Nanobody substitutions against a bacterial STAS domain-containing protein

Target, a bacterial STAS domain-containing protein: MKFTIDKHEKYVIIQPHVELLDGDSAPKIKLEFLLRNSGGQRNIVFDLSHVKDADSSGLRTGLLAHRLCKAAGGVFILACANQRIKNLISVCKLDGVLTVAPNTAEAEDLIFSKELEKDLRGATEEG

Starting nanobody, numbered sequentially along the chain: EVQLVESGGGLVQAGGSLRLFCAASGFTVSDYFMAWLRQAPGKRREWVADILPSGRAYYADSVKDRFTISRDNAKNTVSLQMNSLKPEDTAIYFCARLDVVKGPGGGTRKVTEVYWGQGTQVTVSS

Modelled complex:
Amino acid sequence: MKFTIDKHEKYVIIQPHVELLDGDSAPKIKLEFLLRNSGGQRNIVFDLSHVKDADSSGLRTGLLAHRLCKAAGGVFILACANQRIKNLISVCKLDGVLTVAPNTAEAEDLIFSKELEKDLRGATEEG
Amino acid sequence: EVQLVESGGGLVQAGGSLRLFCAASGFTVSDYFMAWLRQAPGKRREWVADILPSGRAYYADSVKDRFTISRDNAKNTVSLQMNSLKPEDTAIYFCARLDVVKGPGGGTRKVTEVYWGQGTQVTVSS
């Protein structure tokens, strides 16, 4: 399985090159999330641009990433989710848990906003 | 000269509402990232909400669904509607303008300058 990985100072954008998030792709994606989390990443954008559909295995992997990011003081964001994936999230009653953004630019905006107090800590502590 | 003046703070009972205002001069509020932060006694200043030039707003988890940031371009003000207030919301609330740049290719955003107001006290009694 191929990923496009776009590293930034405060977050990483991970785009899996699969059409289906299922029991075959989910273990490989889980390993990528664990790798990034063990490396100190607290903010992950999971870019679903190539993803057409998902099952419960795919969603459980997203929940793992959410829990890992939250424990590290950051956020996990699903970007570019299609309507099928949004419907699955709603049916599984995860729309209050998993964060969805329409595109990566809005996911980046949310991360910037959530990181503001850390970015501003130096400005408020000078002098 | 850039100036930010907060108003609308006061004493309110838990479960009540309050609206804060930030009057800006020397710049147009819709051109900048505008934010509300707060500082409780003995604590670090924490981010509460911001509104981007695009008009999109983002909120800290502790205030989401209770607070609404907005702006009035005709009056050049930013406001914070605070509903369902809790004693934990007691703090000095600051309005801020954030000067933000992006790296090449639309990469990582960085705050290069912050302009602060003097703050307005909000006290929520139980």

However plausible, the structures and binding effects described here were computed, not measured.

1. The predicted effect of L52→E/Y58→W/Y59→H/R109→G on binding was strongly detrimental relative to the parent, the starting nanobody. Binder L52 and Y58 had rested against target D109, which also formed a salt bridge with binder R109. The variant could not be placed reliably, but adding an acid beside that aspartate while removing a positive charge may have caused repulsion.

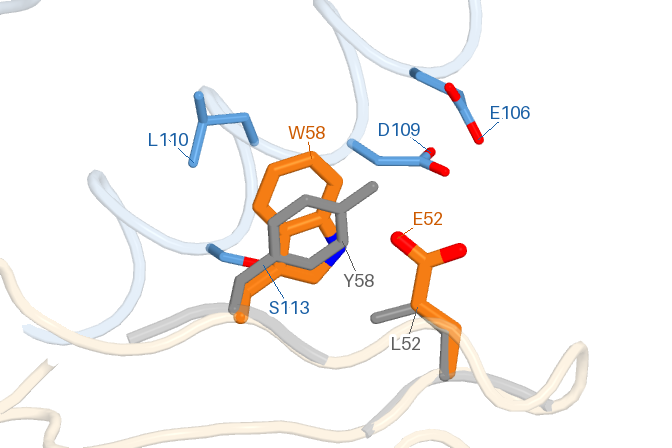
Y58→W and L52→E overlaid on the parent's pose, with old side chains gray, new ones orange and target E106, D109, L110 and S113 blue. Only one of the repeated predictions is pictured each time, with dashes for its possible hydrogen bonds; the text goes by what most predictions agree on, which may be fewer bonds.

2. For L52→Y/Y58→K/V114→L, the computed effect on binding was highly unfavorable. In the parent, the binder's Y58 ring in CDR2 covered target D109, L110 and S113, whereas binder V114 only grazed target L120. No dependable pose emerged. Loss of the ring's broad packing surface was one possible cause, inseparable from the other substitutions.

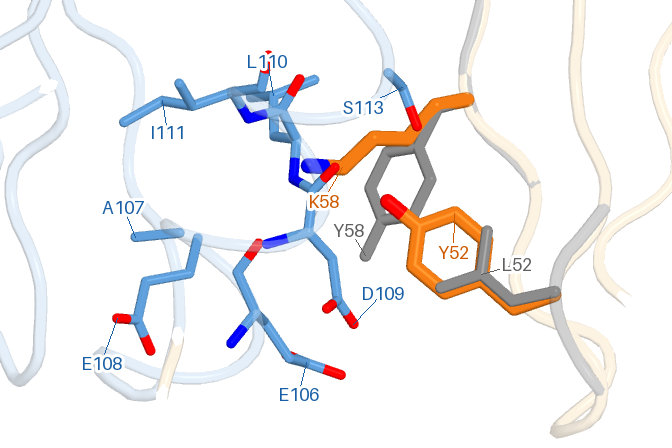
Y58→K and L52→Y overlaid on the parent's pose, near target D109, L110 and S113.

3. The binder with D50→Y/Y59→I/V100→I/G106→R was expected to bind far less avidly than the parent. Binder D50 had hydrogen-bonded to target S113 and touched L116, while binder V100 lay against target F112. A bulky tyrosine may not have fitted the aspartate's space, although the variant's placement was too uncertain to show this.

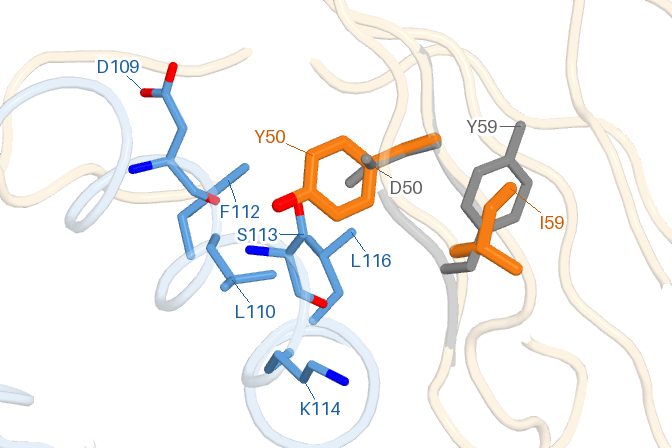
D50→Y and Y59→I overlaid on the parent's pose, near target S113, K114 and L116.

4. Here Y59→Q/V100→F/R109→H/V111→L sharply lowered predicted binding. The parent's CDR3 residues V100, R109 and V111 all met target F112. Reshaping them together may have spoiled the fit around that ring, but without a reliable pose no single substitution could be blamed.

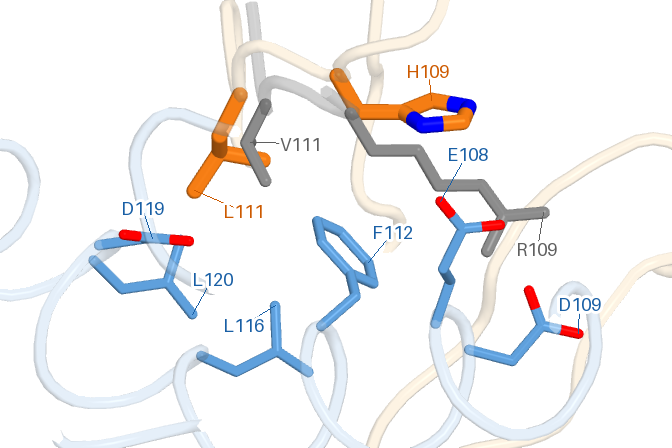
R109→H and V111→L overlaid on the parent's pose, near target D109, F112 and L116.

5. With D50→R/L98→Y/R109→K/V114→D, binding was predicted to be much poorer. Binder D50 had bonded to target S113, and binder L98 had nestled against target L116 and L120. The new contacts were unresolved. Larger side chains at binder positions 50 and 98 could have crowded the helix, and binder D114 would have brought charge near the nonpolar target L120.

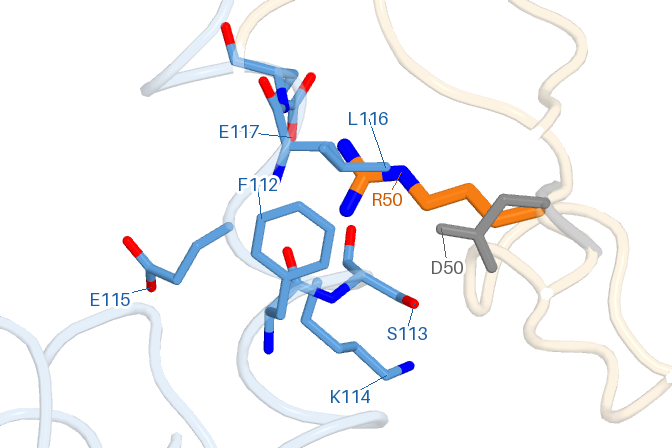
D50→R overlaid on the parent's pose, near target F112, S113 and L116.

6. K110→R/V111→L/T112→K was a loss for modelled binding, though a smaller one than the preceding losses. Of these CDR3 residues, only V111 had touched the target consistently, at F112. The variant had no trustworthy pose, and the old contacts did not explain the decline.

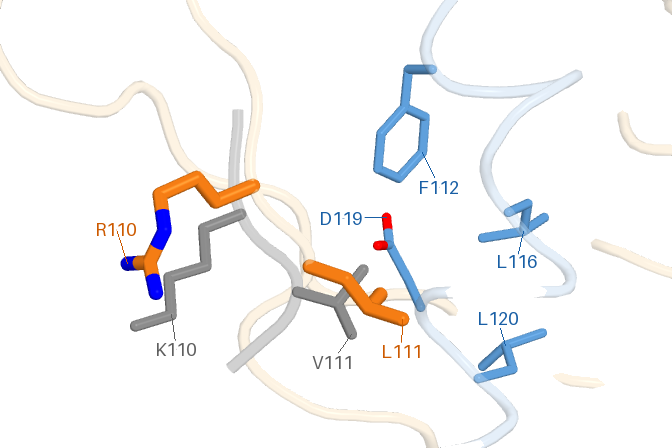
V111→L and K110→R, with target F112, L116, D119 and L120.

7. The effect of F33→V/L98→Q/V100→I/R109→T on computed binding was severely detrimental. Binder F33, V100 and R109 had surrounded target F112, with binder L98 against target L116 and L120. Smaller side chains at 33 and 109 and a polar one at 98 plausibly thinned this nonpolar cover, though the variant's position remained uncertain. The starting nanobody was still the parent.

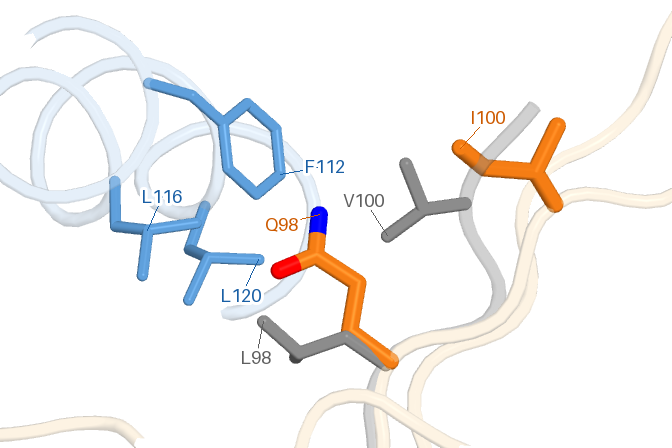
L98→Q and V100→I overlaid on the parent's pose, near target F112, L116 and L120.

8. For L52→R/T108→S, the predicted effect on binding was favorable. Binder L52 had simply leaned on target D109. Arginine kept that contact, formed a salt bridge with the aspartate, and hydrogen-bonded to its backbone and to target S113. Binder S108 lost the threonine's hydrogen bond to the target E9 backbone and only brushed that loop. Elsewhere, binder W116 replaced L37 against target L120, while binder W47 and R56 lost packing on target E117 and E106, respectively. The long, positive arginine probably drove the gain, although it was not tested alone. This variant became the parent.

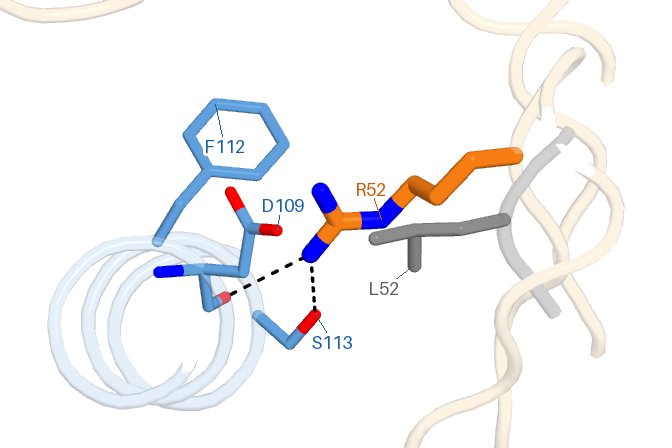
L52→R, with target D109, F112 and S113.

9. The binder with L98→I/R109→W/K110→R/E113→K was expected to bind more avidly than the parent. Binder W109 gave up the salt bridge to target D109 but stayed against F112, a suitable partner for an aromatic ring. Binder K113 formed a salt bridge with target E126, where the glutamate had made no lasting contact. Binder I98 kept target L116 but lost L120, binder R110 only skimmed target E9, and binder R56 regained packing on target E106. Either the aromatic packing or the new charge pair could have helped. All four substitutions were carried forward.

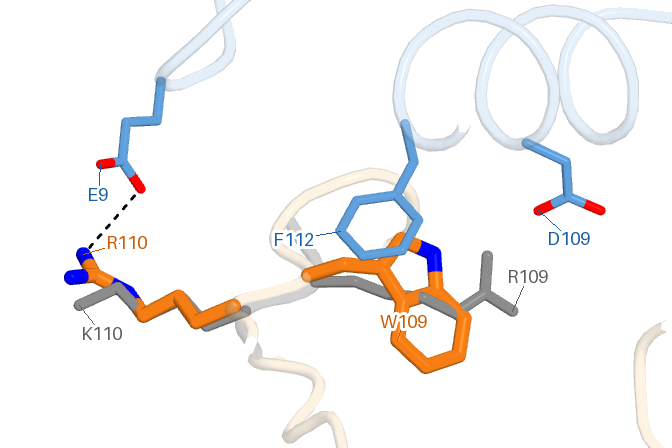
R109→W and K110→R, with target E9, D109 and F112.

10. Here R52→H/R56→N/I98→E/W109→N greatly lowered computed binding. The parent's R52 and R56 had formed salt bridges with target D109 and E106, while its I98 and W109 covered target L116 and F112. No reliable pose was found. The variant presumably lost both charge pairing and hydrophobic packing.

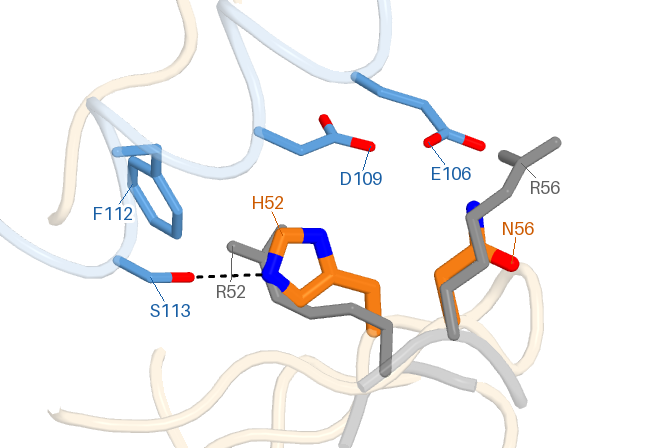
R52→H and R56→N, with target E106, D109, F112 and S113.

11. With Y58→R/G106→T/G107→Y, binding was predicted to be far poorer. Binder Y58 had hydrogen-bonded to target D109 and lain against L110, and the backbone of binder G106 had bonded to target H8 and Y11. The new arrangement was uncertain. Losing the ring, or restricting a flexible glycine pair in CDR3, might have outweighed any benefit of positive charge near the target's acids.

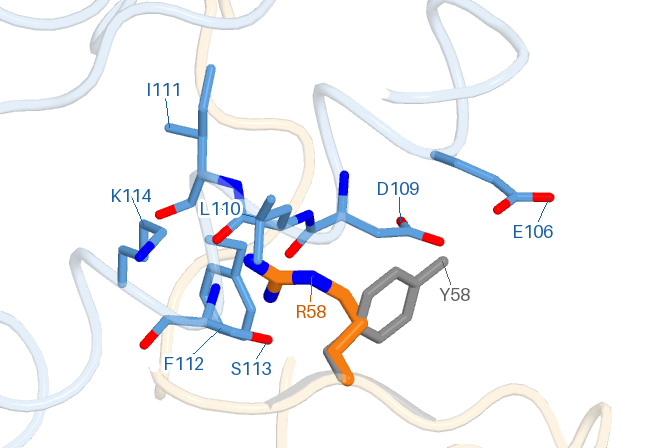
Y58→R overlaid on the parent's pose, near target E106, D109 and L110.

12. D50→N/W109→L/V111→D was a large loss for predicted binding, with no well-defined pose. Binder V111 had contacted target F112 and D119, so an aspartate there would have faced a nonpolar ring and a like charge. Disturbing binder D50's hydrogen bond to target S113, or shrinking binder W109 beside target F112, may also have contributed.

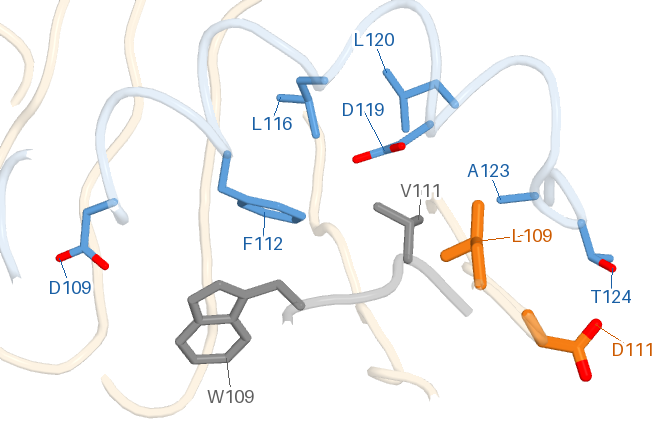
W109→L and V111→D overlaid on the parent's pose, near target F112, L116 and D119.

13. The modelled effect of R52→G/G106→P/T112→S on binding was strongly detrimental. Glycine removed the binder side chain that had held target D109 and S113, and proline constrained the backbone that had bonded to target H8 and Y11. Binder T112 had no stable partner. Either of the first two substitutions could explain the loss, but the variant could not be positioned with confidence.

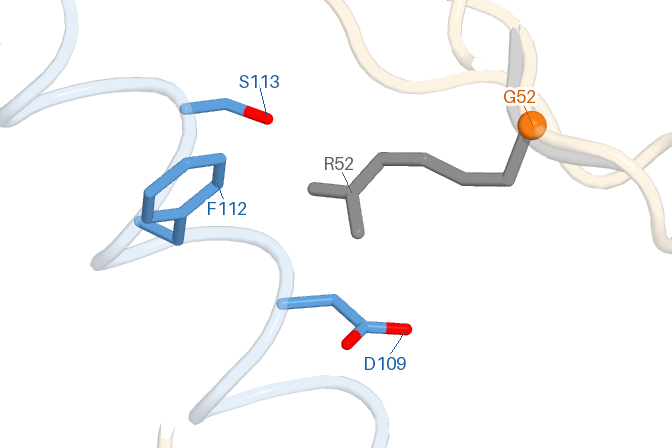
R52→G overlaid on the parent's pose, near target D109, F112 and S113.

14. For D31→S/F33→M/V111→L, the computed effect on binding was favorable. Binder L111 kept target F112 and D119 and also reached L120. In CDR1, M33 retained target F112 but not L116, and position 31 had no steady contact before or after. Binder I98 also left target L116, while binder Y58 and S108 gained packing on target E106 and Y11, respectively. Leucine's longer reach may have helped, but it had also appeared in variants 4 and 6, so any benefit seemed to depend on the accompanying residues. This variant became the parent.

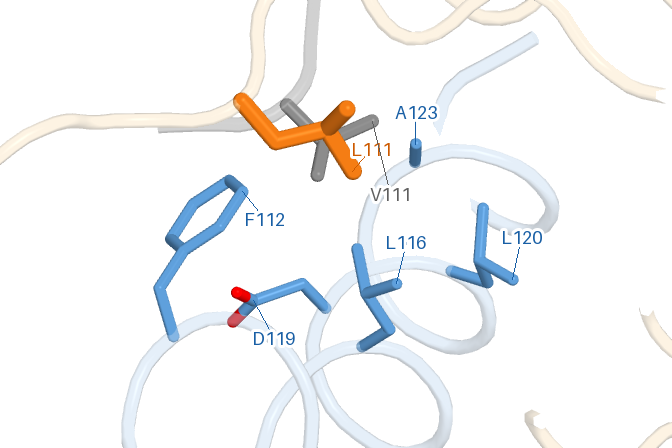
V111→L, with target F112, L116, D119, L120 and A123.

15. The binder with I98→T/S108→M was expected to bind much less avidly than the parent. Binder M108 extended beyond the serine's contact with target Y11 to K10, I111 and F112, and binder L111 gained target L116. However, binder T98 lost the isoleucine's packing on target F112 and scarcely reached L116. A polar residue at this hydrophobic site may have cost more than the added contacts returned, or the methionine may itself have fitted poorly.

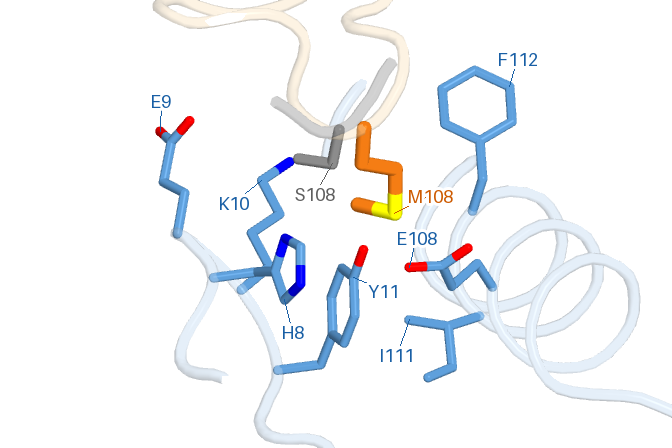
S108→M, with target K10, Y11, I111 and F112.

16. Here Y58→A/L111→K steeply lowered predicted binding. Binder Y58 had spanned target E106, D109 and L110, and binder L111 had joined target F112, D119 and L120. No dependable pose remained. Alanine probably left a gap, while lysine would have put charge among nonpolar side chains, despite the nearby target D119.

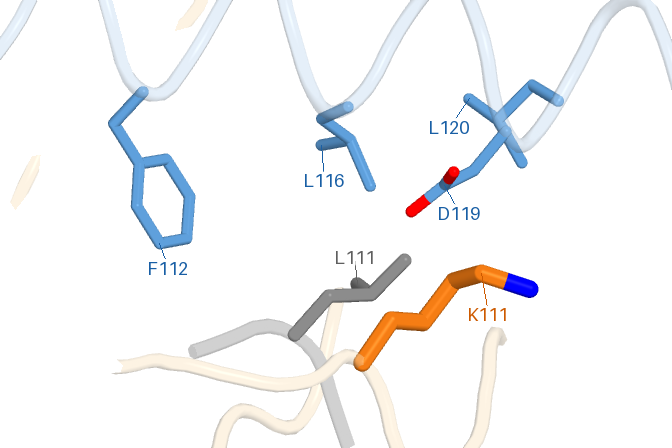
L111→K, with target F112, L116, D119 and L120.

The best design was variant 14, which combined the substitutions of variants 8, 9 and 14. It had a confidently modelled interface and was predicted to bind far better than the starting nanobody.

Final sequence: EVQLVESGGGLVQAGGSLRLFCAASGFTVSSYMMAWLRQAPGKRREWVADIRPSGRAYYADSVKDRFTISRDNAKNTVSLQMNSLKPEDTAIYFCARIDVVKGPGGGSWRLTKVYWGQGTQVTVSS

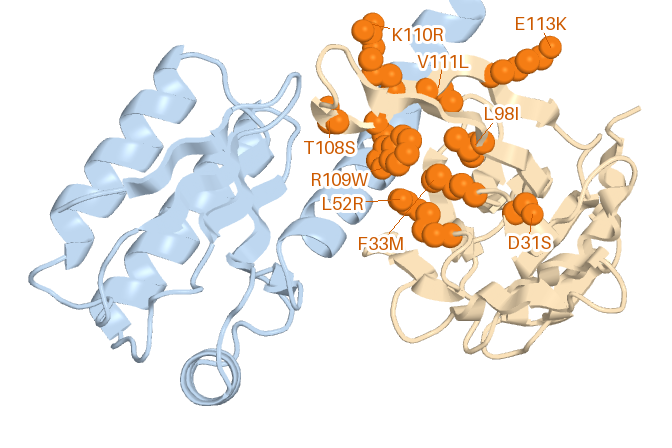
The whole final complex, with the target pale blue, the binder pale orange and side chains that differ from the start as orange spheres.

The predictions favored a binder that matched both the polar and the hydrophobic parts of the target's helical stretch from E106 to L120. On the polar part, they favored positive side chains at binder 52 and 56 for target D109 and E106, with binder Y58 supplying a ring and a hydrogen bond. Binder D50 bonded to target S113, and binder D61 paired with target K114.

Around target F112, they favored nonpolar or aromatic side chains: binder M33, I98, V100, W109 and L111. Binder L111, V114 and W116 covered target L120, and framework W47 lay over target S113, K114 and L116. At the edge, binder S108 and R110 met target Y11 and E9.

The predictions disfavored variants that put an acid or glycine at binder 52, replaced D50, Y58 or G106, or placed polar or charged residues at 98 or 111. Additional contacts alone did not ensure better predicted binding. Because every variant carried several substitutions, these preferences for individual positions remained inferences.